The binder covers a surface of UPF0260 protein CME45_04905, from a Halieaceae bacterium, that combines an exposed strand, a neighboring hydrophobic patch and several acidic side chains.

Target sequence: MSNAPFWECKTLDEMTDTEWESLCDGCGQCCLHKLVNEETAEIFYTRVACSLLDTQSAHCTHYPKRFTKVKDCLDVRSMTSSELGWMPKTCAYRRIHEHQPLPLWHPLLTGDAESTRSAGMTVTGWAVNEETVDMDKLEAEIIEWIDA

Starting design, a 74-residue minibinder: GRFEALARLLGARTERERRLLRDFLRELAADPDVRGDIRRSERDPRGRRFFIIRTIHFLVRLRRRFRRFVARAQ

This is the structural model for those sequences.
Amino acid sequence: MSNAPFWECKTLDEMTDTEWESLCDGCGQCCLHKLVNEETAEIFYTRVACSLLDTQSAHCTHYPKRFTKVKDCLDVRSMTSSELGWMPKTCAYRRIHEHQPLPLWHPLLTGDAESTRSAGMTVTGWAVNEETVDMDKLEAEIIEWIDA
Amino acid sequence: GRFEALARLLGARTERERRLLRDFLRELAADPDVRGDIRRSERDPRGRRFFIIRTIHFLVRLRRRFRRFVARAQ
């Protein structure tokens, strides 16, 4: 069979837990709060992050127990094809599901755990904890450079 | 509007499903745990109006809750 790496020859359903976790690029974007334009149904991302996200590392501080600490935290692994389309266009889970190559800066391609950050693709440095903003005015926090 | 956007996102395609979506949204409006999460924003400077979904995971859970609501109806 092929000597291709697992992300080129396996579906998301076929991946082991280790392979699945290694596919995450560590960007932190999925933990950002989002709004929906009521006229177009488009999803807009904000700079405001879930309270459990460490905005310096772009990692969830309570990852093993995130589902008990955040009632709306859901396993990406269970998402359908249409639901994966709500993830950022750069998200590896979405790209693999859509049969697209990983971005060239992805750590699995570069061998460098810091390449997502070096490419400017993490939330590090600009995302803020939800507890520091007025959530009644979340629309003021919209960022335009993350596409779903 | 918000109803039409939610119908698209939650998969309410048939007339029956759209009627059920109205009942579902009425139920959510009475639920203090979620009602703020789908509230309508003020218009932004460009005239756009939004509603909050917080995270993708919230939207996924909302869709599945709606699909269960439809399945249990009648």

The binder's second strand pairs with the target's backbone at Lys34 and Val36. Its third helix lies against target Met79, Glu83 and Trp86, and its first helix reaches target Glu38 and Ala41. All structures, and the effects of all mutations, are predicted rather than measured.

Mutations always refer to the binder. Each variant is built on the running best, initially the starting design, and compared with it.

## Variant 1

E42P + F50L underperforms the running best in silico. Binder Phe50, on the second strand, spans target Leu35, Val36, Asn37, Phe44 and Ile142, whereas the smaller leucine loses Val36 and Ile142. Loop position 42 only grazes the target as either residue, so the reduced hydrophobic coverage is the likelier cause.

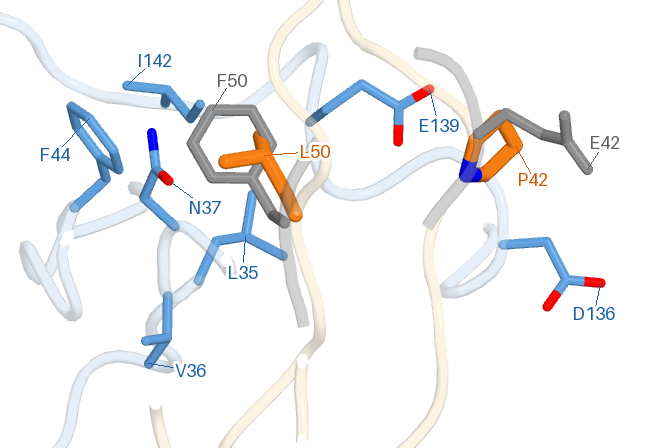
F50L and E42P near target Leu35, Phe44 and Asp136, with old side chains gray, new ones orange and target residues blue. Here and below, any dashes link polar atoms that lie close in one sampled model; some don't hold up in repeat predictions, and the text doesn't count them.

## Variant 2

V60R + R64G, both in the third helix, also underperforms. Binder Arg60 takes over Arg64's hydrogen bond to the target's Ser78 backbone and its salt bridge with Glu83, while Gly64 makes no lasting contact. Valine's packing against target Met79 and Trp86 disappears and the binder shifts, suggesting that relocating the charge does not make up for the lost packing.

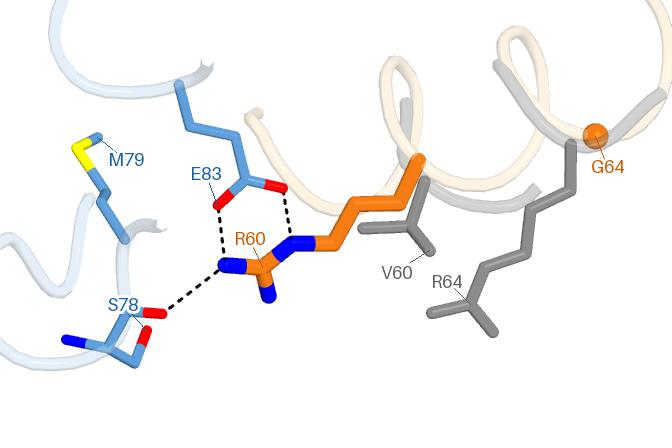
V60R and R64G by target Ser78, Met79 and Glu83, with the old binder laid onto the new pose.

## Variant 3

With R46D + V60L, the design underperforms by a wide margin. Binder Leu60 keeps target Glu83 and Trp86 but loses Met79, so valine's compact shape may fit better. In the loop, aspartate replaces an arginine that brushed target Glu144, and neighboring binder Arg48 loses its salt bridge to that glutamate. Charge repulsion could contribute.

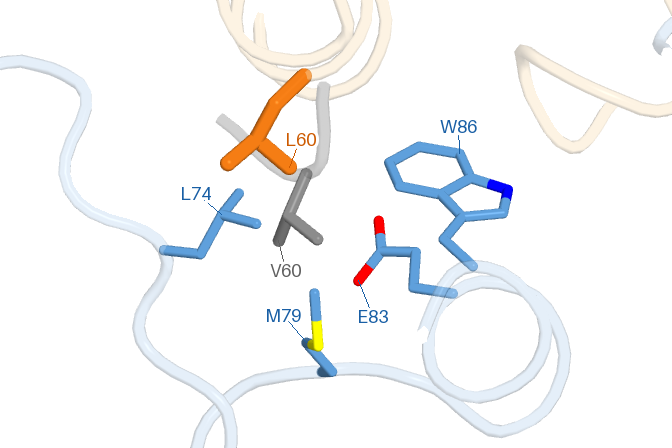
V60L among target Leu74, Met79, Glu83 and Trp86.

## Variant 4

L9Q + H57R heavily underperforms in silico, and no reliable binding mode is predicted. In the running best, binder Leu9 in the first helix rests on target Val36 and Trp86, and binder His57 in the third on target Cys73 and Leu74. Both mutations bring long polar side chains to nonpolar partners, a plausible mismatch.

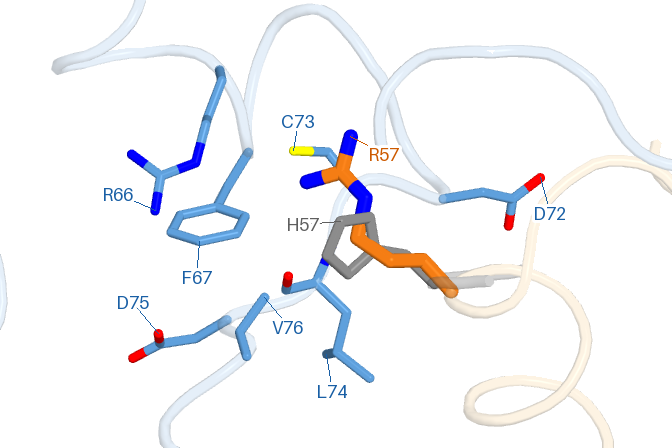
H57R near target Cys73 and Leu74, with the variant laid onto the earlier pose.

## Variant 5

R40H + I56T likewise underperforms severely, leaving the binder's placement uncertain. Binder Arg40, on the first strand, forms a salt bridge with target Glu38 that a shorter, mostly neutral histidine would struggle to keep. Binder Ile56, in the third helix, nestles against target Lys34, Trp86 and Met87, where threonine offers less hydrophobic surface.

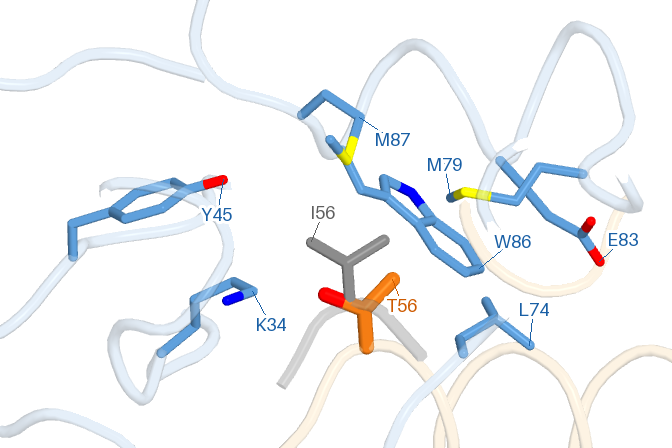
I56T among target Lys34, Trp86 and Met87.

## Variant 6

The pair I53T + I56L greatly underperforms. On the second strand, binder Ile53 bonds to the target's Lys34 backbone and covers Val36; threonine only skims both. Binder Leu56 keeps target Lys34 and Trp86 but trades Met87 for Leu74. Looser strand pairing, altered packing or both may be responsible.

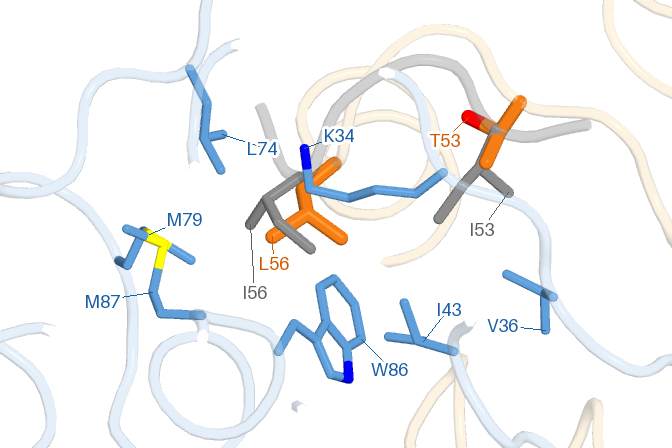
I56L and I53T near target Lys34, Val36, Trp86 and Met87.

## Variant 7

A5Q + F58Y underperforms sharply, and the model cannot place it with confidence. Binder Ala5 sits against target Glu38 and Ala41, where glutamine may lack room. Binder Phe58, in the third helix, touches target Asp72, and the contacts give no clear reason why an added hydroxyl would hurt.

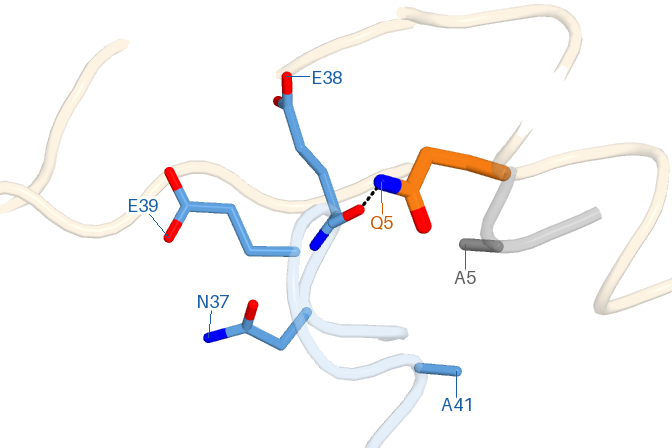
A5Q beside target Glu38 and Ala41.

## Variant 8

E42P + I52A outperforms the running best in silico. Binder Pro42 settles against target Glu139, which the glutamate only grazed, removing a negative charge from an acidic neighborhood. On the second strand, Ala52 gives up most of isoleucine's contact with target Leu35 and Leu138, so the contacts do not explain any benefit there. E42P also appeared in variant 1, and neither mutation can be credited alone. Both are carried forward.

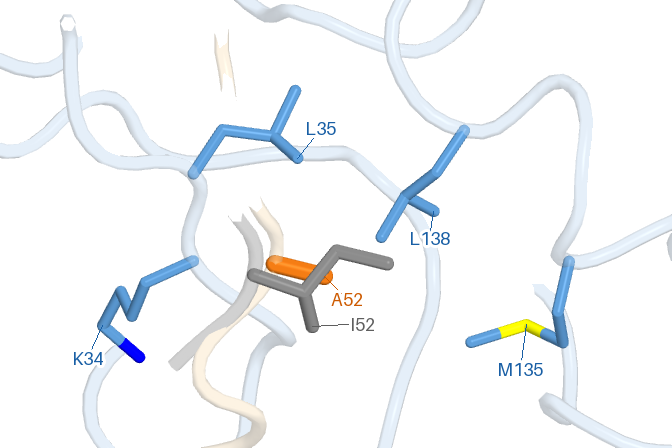
I52A near target Lys34, Leu35 and Leu138.

## Variant 9

F50L + R63W underperforms the new running best by a large margin and yields no dependable complex. Leucine again replaces binder Phe50's broad ring. In the third helix, binder Arg63 leans on target Trp86 and pairs with Glu83; tryptophan cannot form that salt bridge and may crowd the site.

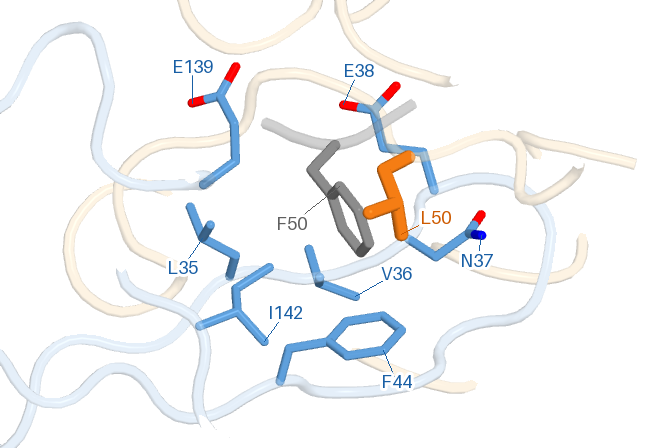
F50L by target Leu35, Val36, Phe44 and Ile142.

## Variant 10

For A5Y + A52S, the result is severe underperformance, with no trustworthy pose. Like glutamine earlier, tyrosine may be too large for binder Ala5's spot against target Glu38 and Ala41. Binder Ser52 would put a hydroxyl near nonpolar target Leu35 and Leu138, which may also be unfavorable.

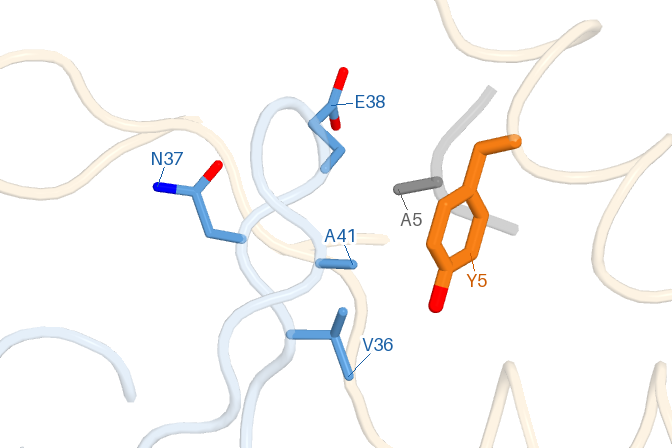
A5Y near target Val36, Glu38 and Ala41.

## Variant 11

R2F + S41Q outperforms the running best in silico. In the loop, binder Ser41 contacts target Glu139; the longer glutamine instead lies against target Leu35 and Leu138 and hydrogen-bonds to the backbones of Met135 and Leu138. In the first helix, binder Phe2 keeps arginine's packing on target Glu38 and adds a hydrogen bond through its backbone.

These additions plausibly outweigh lost contacts elsewhere, including binder Phe50's with target Ile142, though their separate contributions are unknown. Both mutations join the running best.

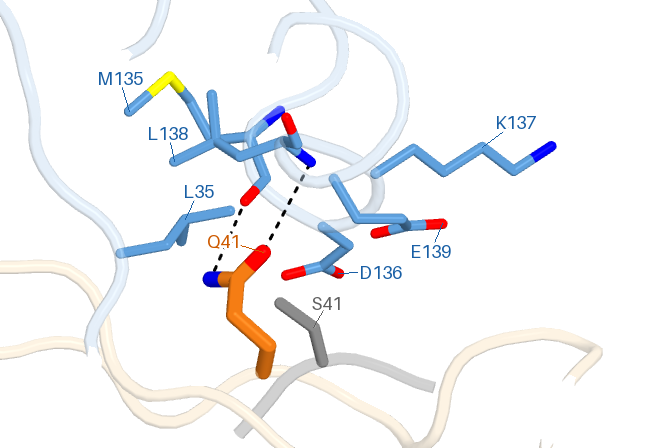
S41Q among target Leu35, Met135, Leu138 and Glu139.

## Variant 12

I53Q + I56N underperforms drastically, and its position on the target is unresolved. Binder Ile53 pairs with the target's Lys34 backbone, while binder Ile56 now bonds to the target's Cys30 backbone and packs against Cys30, Lys34, Trp86 and Met87. Polar amides probably replace these branched hydrophobic side chains poorly.

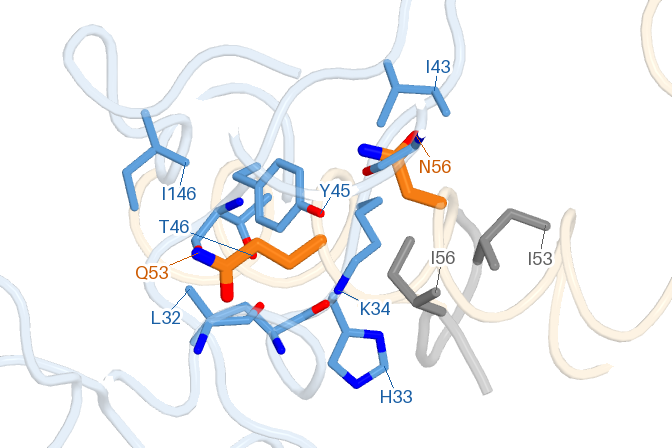
I56N and I53Q near target Lys34, Ile43 and Trp86, with the variant laid onto the earlier pose.

## Variant 13

E4R + R63H roughly matches the running best in silico and is not kept. Position 4, in the first helix, has no persistent target contact as either residue. Binder His63 preserves the packing on target Glu83 and Trp86 and replaces the Glu83 salt bridge with a hydrogen bond, suggesting that a full positive charge is optional here.

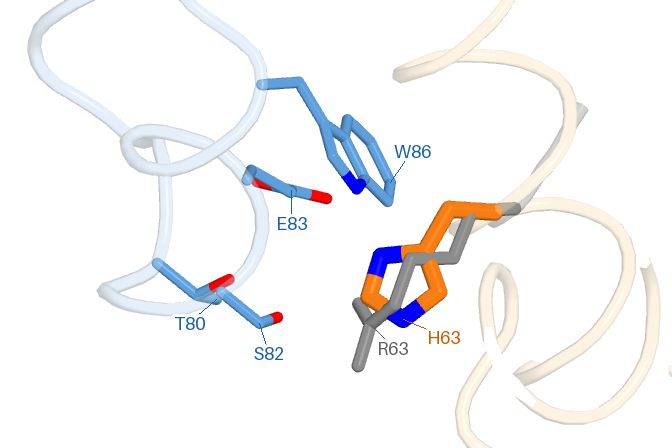
R63H beside target Glu83 and Trp86.

## Variant 14

R49I + I56Y underperforms by a long way, without a credible pose. Binder Arg49, just before the second strand, lies along target Glu38 and bonds to its backbone. Isoleucine could keep that bond but offers no complementary charge. Tyrosine may overfill binder Ile56's place between target Lys34, Trp86 and Met87.

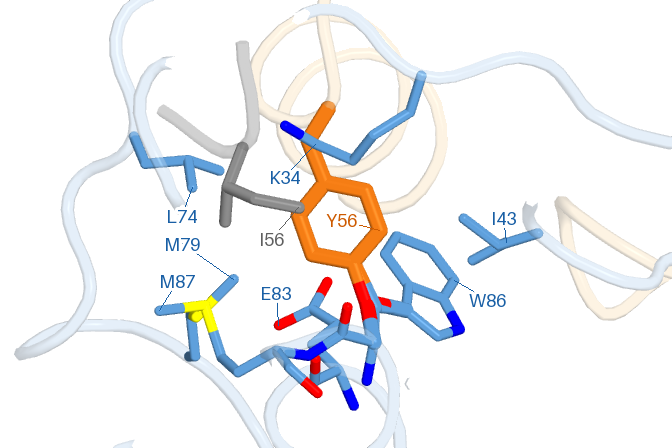
I56Y among target Lys34, Trp86 and Met87.

## Variant 15

Combining R40N + L59V underperforms heavily, and the predicted docking becomes unreliable. Asparagine cannot reproduce binder Arg40's salt bridge with target Glu38. Binder Leu59, in the third helix, rests on target Trp86; valine is shorter and less favorable in helices, which could unsettle that patch.

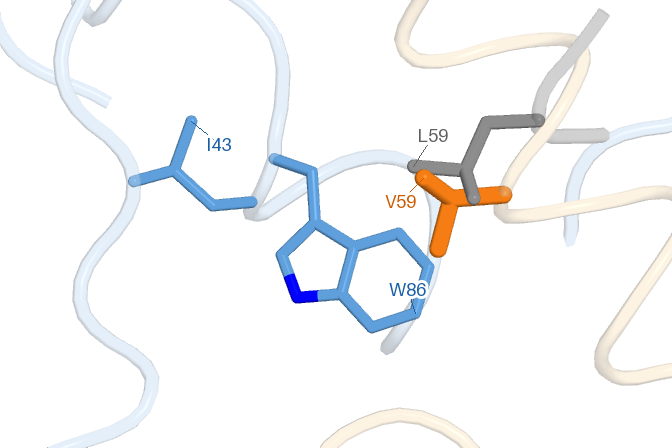
L59V near target Ile43 and Trp86.

## Variant 16

F50Y + R54E greatly underperforms in silico, with no well-defined binding mode. Binder Arg54, just after the second strand, touches target His33 and pairs with Glu130, which a glutamate would be expected to repel. Tyrosine keeps binder Phe50's ring but adds a hydroxyl that may be awkward to accommodate near target Leu35 and Phe44.

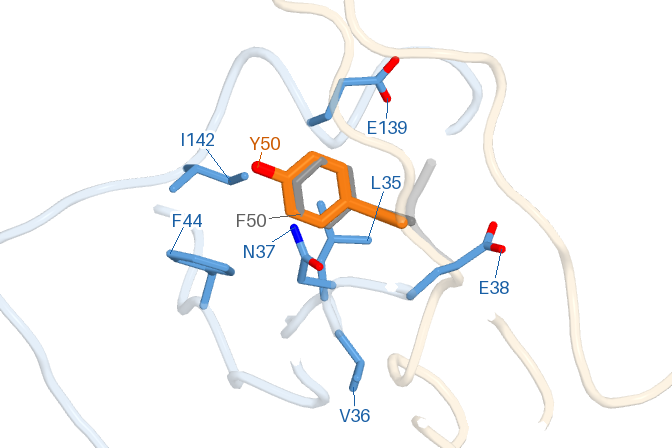
F50Y among target Leu35, Val36, Phe44 and Glu139.

## Variant 17

R49N + F51M also underperforms severely and cannot be placed reliably. Binder Arg49 and Phe51 make backbone bonds to target Glu38 and Val36, respectively, and their side chains cover this stretch. A short neutral amide and a flexible methionine may support the pairing less well.

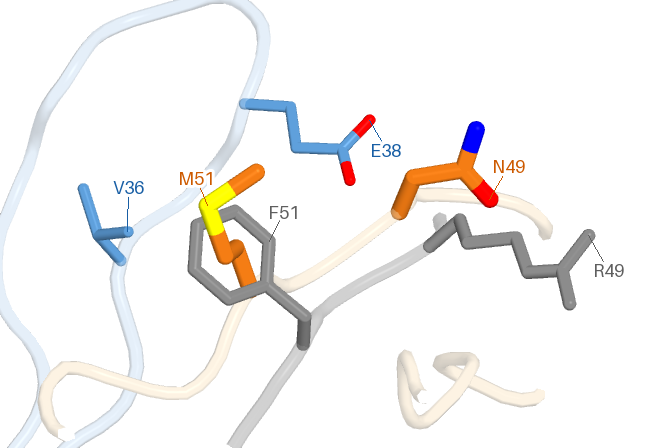
F51M and R49N by target Val36 and Glu38.

## Variant 18

Q41V + R64T underperforms the running best. Binder Val41 only brushes target Leu35 and Asp136, losing glutamine's hydrogen bonds to the Met135 and Leu138 backbones. Binder Thr64 retains none of arginine's bonds to target Ser78 and Glu83. Both positions appear to benefit from long polar side chains.

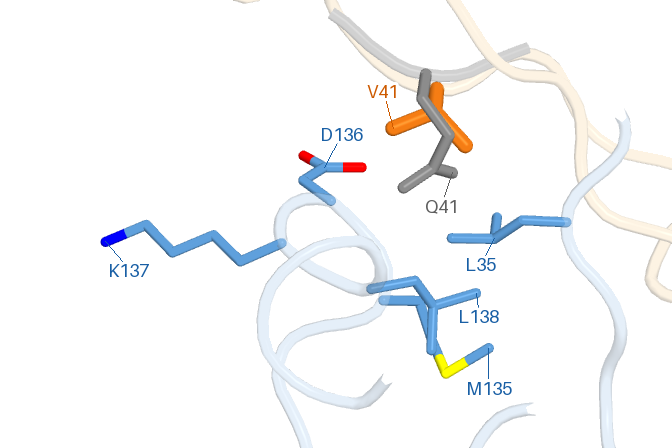
Q41V near target Leu35, Met135 and Leu138.

## Variant 19

F2M + L59V underperforms in silico by a wide margin. Binder Met2 keeps phenylalanine's contacts with target Glu38, and binder Val59 still touches target Trp86. Elsewhere, binder Gly1 and Ile56 lose backbone bonds to target Glu38 and Cys30, and binder Arg63 leaves target Trp86. These small changes do not readily explain so large a drop, although both variants containing L59V fare very poorly.

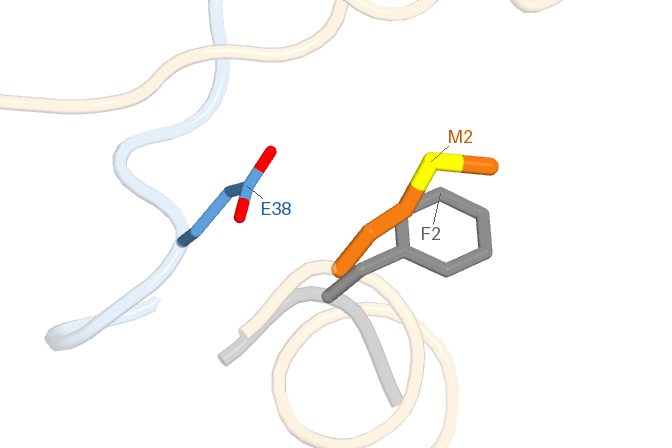
F2M beside target Glu38.

## The resulting design

The overall best is variant 11, carrying R2F + S41Q + E42P + I52A. It far outperforms the starting design in silico, and its interface is predicted with confidence.

Final sequence: GFFEALARLLGARTERERRLLRDFLRELAADPDVRGDIRRQPRDPRGRRFFAIRTIHFLVRLRRRFRRFVARAQ

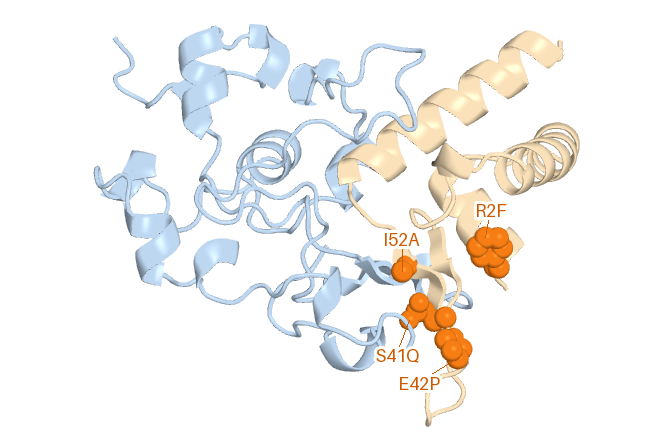
The final complex, with the target pale blue, the binder pale orange and side chains that differ from the start as orange spheres.

## What the predictions favor

Because the mutations come in pairs, preferences at individual positions are inferences.

The predictions favor backbone pairing of binder Arg49, Phe51 and Ile53 with target Glu38, Val36 and Lys34, with phenylalanine at binder position 50 covering target Leu35 and Phe44. Around target Trp86, they favor aliphatic side chains of particular shapes: binder Leu9, Ile56, Leu59 and Val60. Every variant that replaces Ile56 fares far worse, whether the substitute is polar, aromatic or leucine.

At the rim, they favor binder Arg40, Arg54 and Arg64 opposite target Glu38, Glu130 and Glu83, while position 63 tolerates histidine. Near the target's Met135 to Glu139 segment, the preferred combination is a hydrogen-bonding glutamine at binder position 41, proline at 42 and alanine at 52. Phenylalanine at binder position 2 accompanies the glutamine's gain.

The changes to avoid are bulk at binder position 5, polar or reshaped side chains in the hydrophobic patch, shorter residues at 41 and 64, and negative charge facing the target's glutamates.